# Substitutions in a nanobody against a Flavobacterium carboxypeptidase regulatory-like domain

The surface covered by this nanobody consisted of strands bearing exposed isoleucines, bordered by loops of mixed charged, polar and nonpolar residues. It belonged to a carboxypeptidase regulatory-like domain-containing protein from Flavobacterium.

Target sequence: MKRLTGIIITALFISCDCYRVVTGITIAKETKAPIKDVLVYNKKDKEYTNVYTDSLGDFKLADINGGILRCPPMNIVIEAEGYVIKEDTIPAGSNKIIELEKIKTN

Starting nanobody sequence: EVQLLESGGGEVQPGGSLRLSCAASGFTFSENDMSWYRQAPGKQREWVSTITKGGGTYYAESVKGRFTISRDNAKNTLYLQMSSLRAEDTAVYYCATLEEDRYGDYINFRVYWGQGTLVTVKP

Here is the predicted structure of the unmutated complex.
């Protein structure tokens, strides 16, 4: 009896972690100006997966996440003083333009 | 292929004026917001001004009242009229645009930059 079954079983990697990277820029919706110092974080892990945007409004978030064929999308929260808080979902390996709306004052 | 080519940089005395141009090709110019950025030696690139496809103009606080952004959609050209120039305006100036692609669940954008044009304000 040939032991080809053992080869197939050894290809079962139950814990397939992936390195997930999402990037983007934050801009003001009205002016299209980049917004620096915007807090961007993984909704599930604010304490350890967070970043502030740079002078061009750029951010990069990276984590280790479980996945079988691809990393799942990251659900992020975007917070900046004077802007409406925004939640968004960025597919792993994608980058996205995040437009923030100013909080209206009466 | 998106191409942006800046020109019009040079040396100028404080209080002087320059007009920068950016010749654009490889995309529908009239449908894109266009921006100017600058990078002084040893500093991060910073936003200067944006003109939207609808014609709205916006400026960084440091240049308001001194710089004027404009566009000529017939010539695919972006402009920056700079006046009352100061030593702190010395930088390489870049024009820029964003393009976004959507394919299924994947979203990608790119920032396209020109090669830059040097503006030097001498003491």
């Amino acid at each position: 009896m040939k032991r080809l079954t053992g080869i197939i079983i050894t290809a079962l990697f139950i814990s397939c972690d992936c390195y997930r990277v999402v990037t983007g820029i934050t801009i003001a919706k009205e002016t299209k100006a980049p917004i620096k110092d915007v807090l961007v974080y993984n909704k599930k892990d604010k304490e350890y997966t967070n970043v502030y945007t740079d002078s061009l409004g750029d951010f990069k978030l990276a984590d280790i996440n479980g996945g079988i064929l691809r990393c799942p999308p990251m659900n992020i929260v975007i917070e900046a003083e004077g802007y409406v808080i925004k939640e968004d979902t960025i597919p792993a390996g994608s980058n996205k333009i995040i437009e923030l709306e100013k909080i209206k004052t009466n | 292929e998106v191409q942006l080519l800046e020109s019009g940089g040079g040396e100028v005395q404080p209080g002087g004026s320059l007009r920068l141009s950016c010749a654009a090709s490889g995309f529908t110019f009239s449908e894109n917001d266009m921006s100017w950025y600058r990078q002084a030696p040893g500093k991060q690139r910073e936003w200067v001004s944006t003109i939207t496809k609808g014609g709205g103009t916006y400026y960084a606080e440091s240049v308001k009242g001194r710089f004027t952004i404009s566009r000529d959609n017939a010539k695919n050209t972006l402009y920056l009229q700079m006046s009352s120039l100061r030593a702190e305006d010395t930088a390489v100036y870049y024009c820029a645009t964003l393009e976004e692609d959507r394919y299924g669940d994947y979203i990608n954008f790119r920032v396209y930059w020109g090669q830059g044009t040097l503006v030097t304000v001498k003491p």

All structures and outcomes here were computed, and remain plausible predictions that no measurement has checked. Residues are numbered sequentially along each chain, without an antibody numbering scheme.

At the start, the binder's third complementarity-determining region (CDR3) lay against the target strands around I25 and N95 to I97. CDR1 and CDR2 met the target loop from E30 to K32, while the framework covered target A33, P34, S55 and L56. Each step was built on and compared with the reference, the best design up to that point.

## Step 1: Y58P and I107D

Binder Y58, in CDR2, rested against target E30 and T31 and hydrogen-bonded to the E30 backbone. I107, in CDR3, grazed target S94 and N95. Carrying Y58P and I107D, the binder was predicted to bind worse than the reference.

P58 kept only T31, and D107 met target K96. Binder T50 and L98 also lost their packing. Proline's lack of a hydroxyl may have contributed, but the substitutions were not separated.

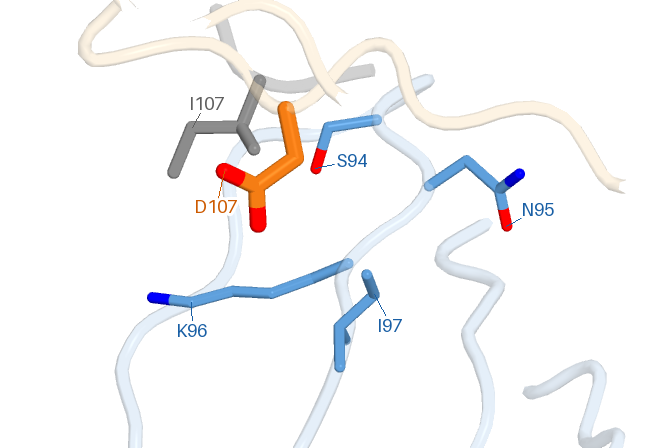
I107D beside target S94 to I97, with the old side chain gray, the new one orange and target residues blue. Here and below, any dashes link polar atoms that lie close in one sampled model; the text goes by what most predictions agree on, which may be fewer bonds.

## Step 2: D33Y and Y58Q

The binder was altered by D33Y, where CDR1 leaned on target K32, and Y58Q, which replaced the ring against target E30 and T31. Its predicted grip was greatly loosened.

The variant could not be placed reliably on the target. Removing a negative charge beside a lysine was one possible cause, and losing the ring at position 58 another.

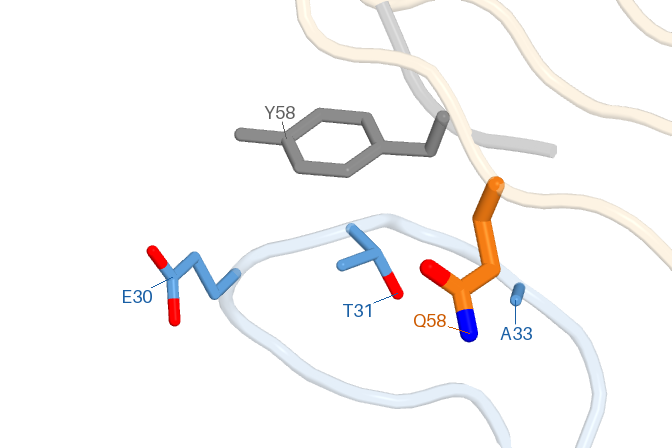
Y58Q with target E30, T31 and A33.

## Step 3: E100F, Y106E and F109S

In CDR3, E100 had no lasting contact, and Y106 hydrogen-bonded to target R70. F109 lay across target G24, I25 and N95 to I97, its backbone bonding to N95. Together, E100F, Y106E and F109S were likely detrimental to binding relative to the reference.

F100 reached I97, E106 lost R70, and S109 kept I97 and a backbone bond to N95. Elsewhere, binder D33 formed a salt bridge with target K32, and binder V111 met I25. These gains apparently fell short of the losses.

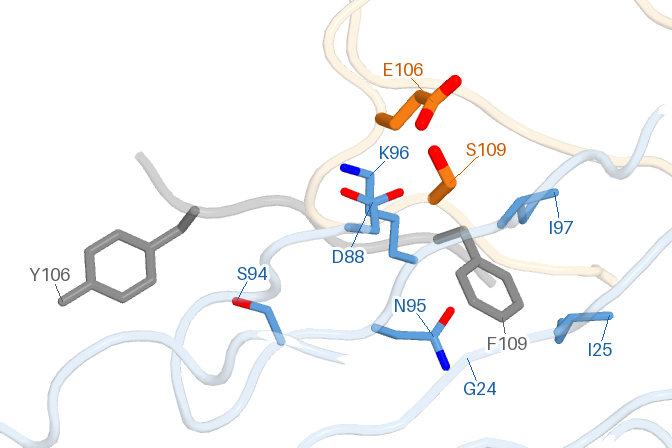
F109S and Y106E with target G24, I25, D88 and S94 to I97.

## Step 4: N108R

N108, in CDR3, only brushed target G93, S94 and N95. In comparison to the reference, the binder carrying N108R showed a large loss of predicted affinity.

No dependable bound arrangement emerged. The faint original contacts did not explain so large an effect, though a long arginine might have crowded the site or reshaped CDR3.

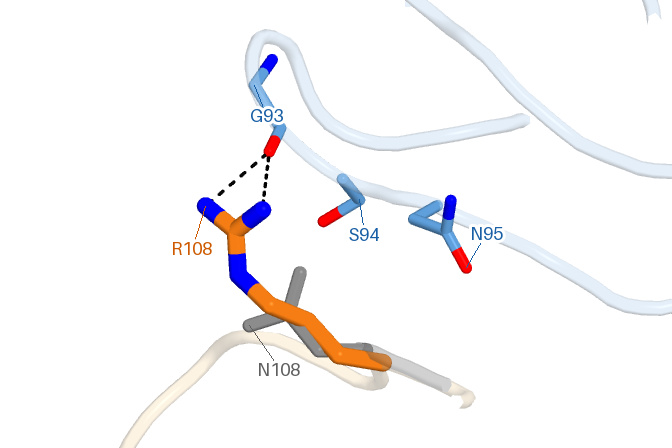
N108R with target G93, S94 and N95.

## Step 5: D33I

D33I put a branched hydrocarbon in place of the aspartate against target K32. What it produced was much weaker predicted binding.

The binder's placement became uncertain. Because this substitution stood alone, it suggested that a carboxylate near the lysine's positive charge was valuable.

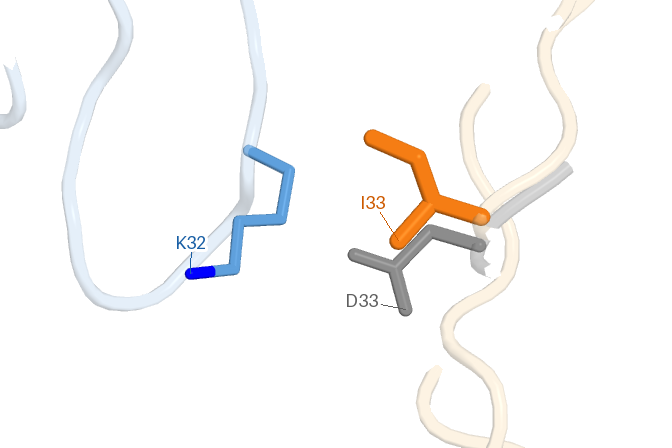
D33I with target K32.

## Step 6: D33S and N108Y

D33S removed the charge beside target K32, while N108Y enlarged the residue skimming target G93 to N95. Carrying both, the binder was expected to bind far worse than the reference.

New contacts could not be assigned. Both positions had been sensitive when changed alone, so either could have been responsible.

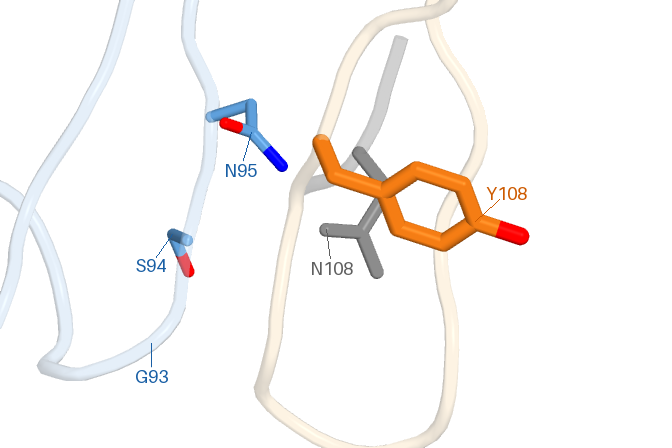
N108Y with target G93, S94 and N95.

## Step 7: I107S and F109H

The binder was altered by I107S, at a light contact with target S94 and N95, and F109H, at the ring spanning target G24, I25 and N95 to I97. Its modelled grip was thereby loosened.

S107 kept the same faint contacts, whereas H109 retained only I97 and lost the backbone bond to N95. A polar imidazole may have suited the isoleucine patch poorly, although its effect was not isolated.

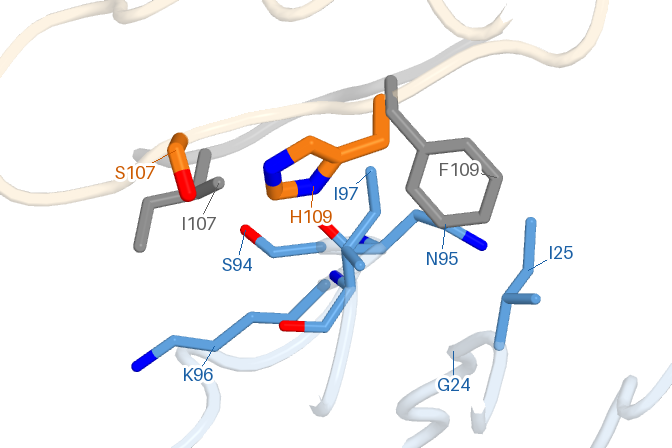
F109H and I107S with target G24, I25 and S94 to I97.

## Step 8: T50L, L98Y and D105A

T50, in CDR2, touched target K32. In CDR3, L98 sat against target I97 and D105 grazed target P91. Relative to the reference, the combination of T50L, L98Y and D105A was likely very detrimental to binding.

There was no trustworthy complex to inspect. Added bulk at already packed positions could have caused crowding, and the lost charge might also have mattered.

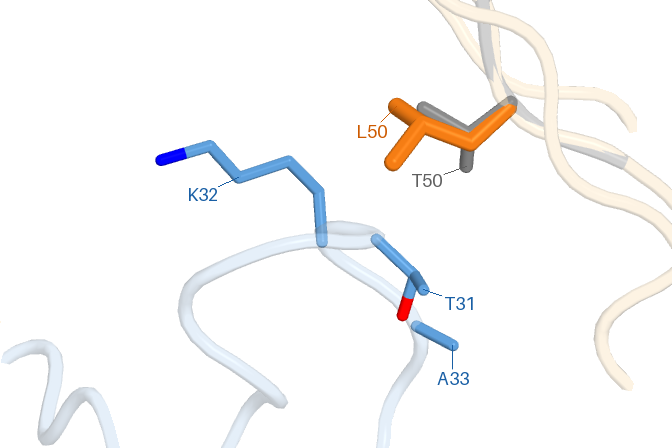
T50L with target T31, K32 and A33, the variant overlaid on the earlier design's pose.

## Step 9: F109L

F109L exchanged the ring over target G24, I25 and N95 to I97 for a smaller, branched side chain. Compared with the reference, this binder showed a large loss of computed affinity.

Its position on the target was unresolved. Hydrophobic character alone was apparently insufficient here.

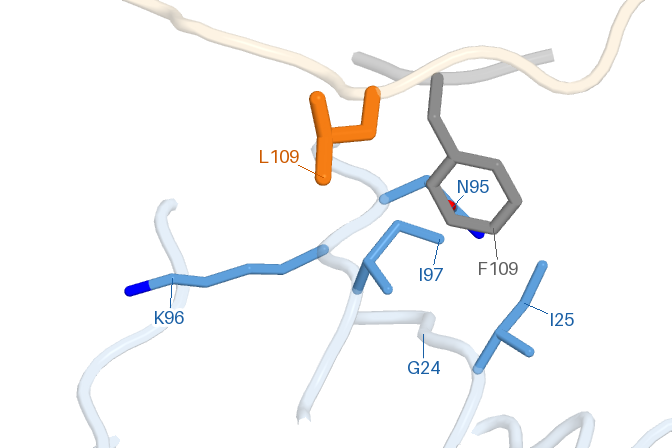
F109L with target G24, I25 and N95 to I97.

## Step 10: F109W

F109W enlarged the same ring, which lay against the target strands at I25 and I97. What it produced in the prediction was far weaker binding.

Again the binder could not be placed with confidence. Keeping an aromatic residue was not enough either, perhaps because the indole was hard to accommodate so near the target backbone.

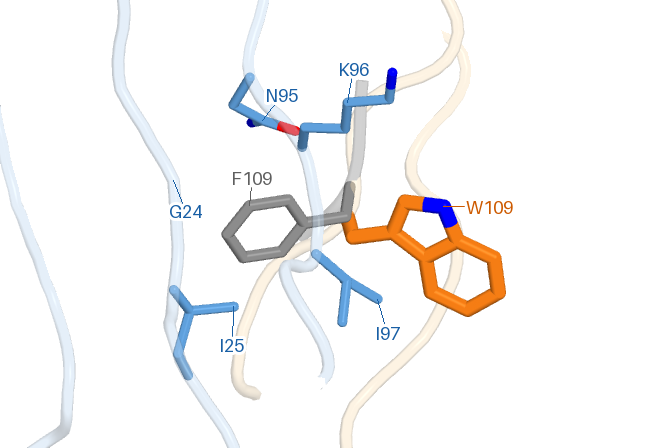
F109W with target G24, I25 and N95 to I97.

## Step 11: Y58K, Y106F and F109S

Y58K replaced the tyrosine bonded to target E30, Y106F changed the one bonded to target R70, and F109S removed the ring from the target strands. Carrying all three, the binder was predicted to bind far worse than the reference, which was still the starting design.

No reliable contacts could be read. Disturbing separate parts of the interface at once may have compounded the cost.

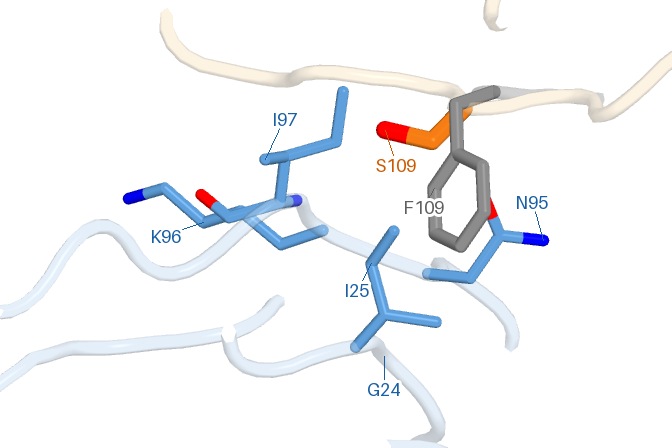
F109S with target G24, I25 and N95 to I97, the variant overlaid on the earlier design's pose.

## Step 12: N32S and L98K

The binder was altered by N32S, at a CDR1 position without a lasting contact, and L98K, at the leucine against target I97. Its predicted grip was tightened, and this variant became the reference.

S32 remained out of steady contact, and K98 only brushed target I25, K32 and I97. However, binder E100 gained a hydrogen bond to the I97 backbone, binder D105 formed a salt bridge with target R70, and binder F109 paired backbone to backbone with target N95. Framework R45 lost its hold on target S55 and L56. CDR3 seemed to have settled more favorably, though neither substitution could be credited alone.

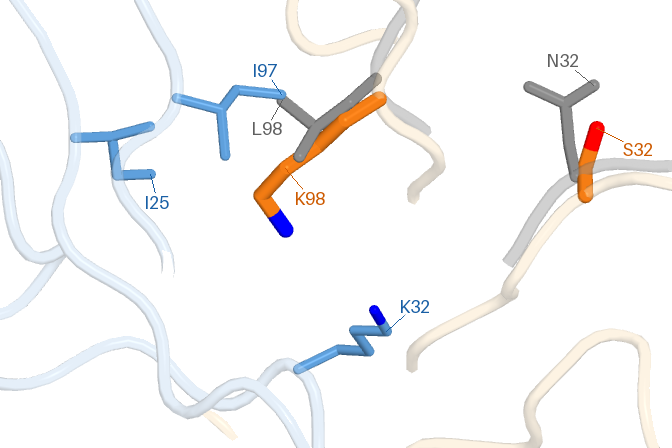
L98K and N32S with target I25, K32 and I97.

## Step 13: I107D

In the new reference, binder I107 nestled against target P91 and K96, and its backbone hydrogen-bonded to target S94 and N95. I107D was likely strongly detrimental to binding.

D107 merely grazed N95, while binder D33 and E100 lost their target contacts. The return of R45's contacts and a bond from binder N108 to N95 apparently did not compensate. Isoleucine's nonpolar packing probably helped hold the CDR3 backbone against the strand.

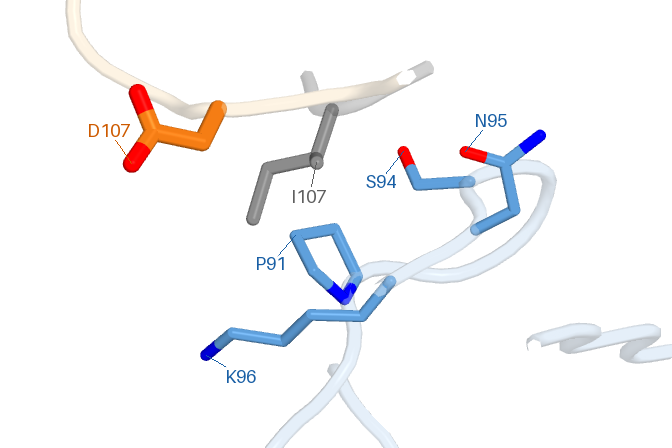
I107D with target P91, S94, N95 and K96.

## Step 14: F109M

Binder F109 still covered target G24, I25 and N95 to I97. In comparison to the reference, the binder carrying F109M showed a gain in predicted affinity, and the substitution was carried forward.

M109 gave up G24 but preserved the other packing and the backbone bonds to N95. Binder R45 regained target S55 and L56. Flexible, unbranched methionine may have fitted where leucine and tryptophan did not, although those were tried in a different reference.

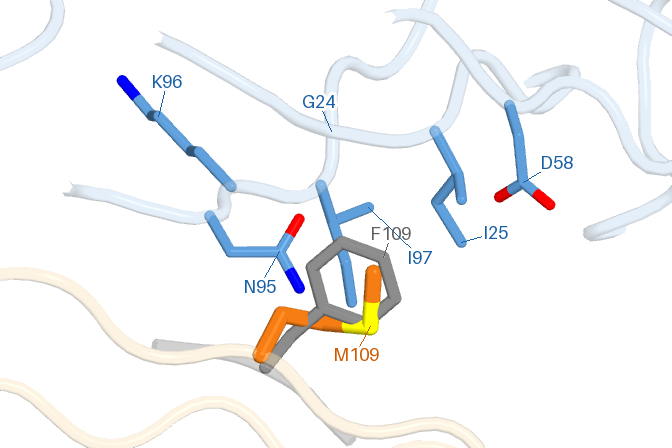
F109M with target G24, I25, D58 and N95 to I97.

## Step 15: E100Q, I107M and M109Q

Binder E100 bonded to the backbone of target I97. Binder I107 and M109 both paired with target N95, the former also touching K96 and the latter I25, K96 and I97. What E100Q, I107M and M109Q produced was much weaker modelled binding.

The bound arrangement was uncertain. A polar amide over the isoleucines may have been unfavorable, but all three substitutions affected residues holding the same strand.

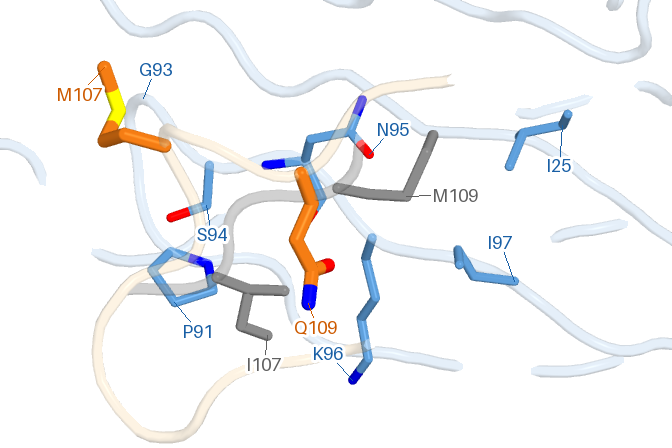
M109Q and I107M with target I25, P91 and G93 to I97.

## Step 16: K98L, E99L and M109A

In CDR3, K98 lay against target I25 and I97, E99 had no stable contact, and M109 covered target I25 and N95 to I97. Carrying K98L, E99L and M109A, the binder was predicted to bind better than the reference, and replaced it.

L98 met target I27 and I97, while L99 made no steady contact. A109 lost I25 but kept the remaining packing and backbone bonds. Binder I107 regained target P91, and framework Q44 lost its hydrogen bond to target S55. Binder R102 no longer sat near target K96, possibly easing repulsion between their positive charges. No single substitution could be credited, but bulk at position 109 appeared dispensable in this setting.

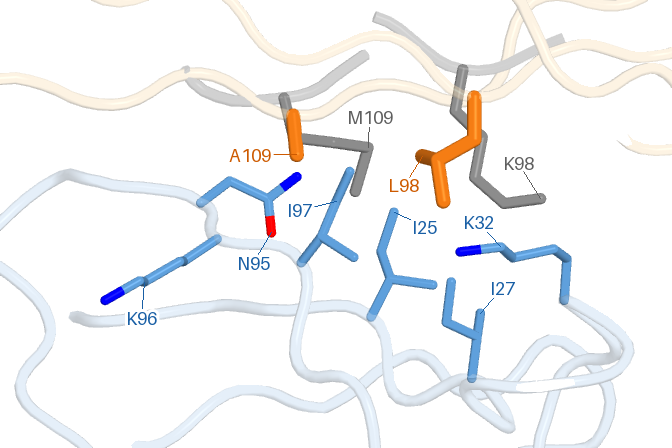
M109A and K98L with target I25, I27, K32 and N95 to I97.

## The resulting design: N32S, E99L and F109A

The step 16 variant was the best overall, with a confidently modelled interface and far better predicted binding than the start. Position 98 had returned to its original leucine.

Final sequence: EVQLLESGGGEVQPGGSLRLSCAASGFTFSESDMSWYRQAPGKQREWVSTITKGGGTYYAESVKGRFTISRDNAKNTLYLQMSSLRAEDTAVYYCATLLEDRYGDYINARVYWGQGTLVTVKP

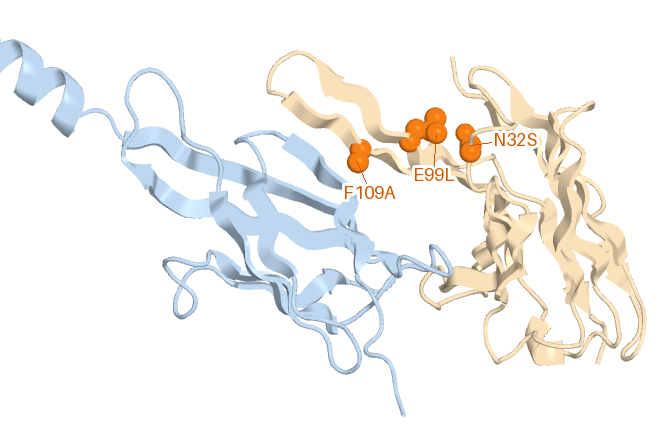
The whole final complex, with the target pale blue, the binder pale orange and side chains differing from the start as orange spheres.

## What this target wants from a binder

The predictions favored a CDR3 whose backbone paired with target N95 through binder positions 107 and 109. Isoleucine suited 107, against target P91 and K96. At 109, the better designs carried methionine or alanine, both nonpolar and unbranched. Around this core, the best design placed L98 on target I27 and I97, E100 at the I97 backbone, and D105 opposite target R70, although lysine was also accommodated at 98.

On the target loops, the predictions favored binder D33 beside K32, with binder T50 and Y58 retained along E30 to K32. Framework aromatics Y37, W47 and W113 covered target A33, P34 and L56, but were never varied.

Single substitutions argued against isoleucine at 33, aspartate at 107, arginine at 108, and leucine or tryptophan at 109. Polar residues at 109, replacements of Y58, and extra bulk at 50 and 98 were also disfavored in the predictions, though only in combination with other changes.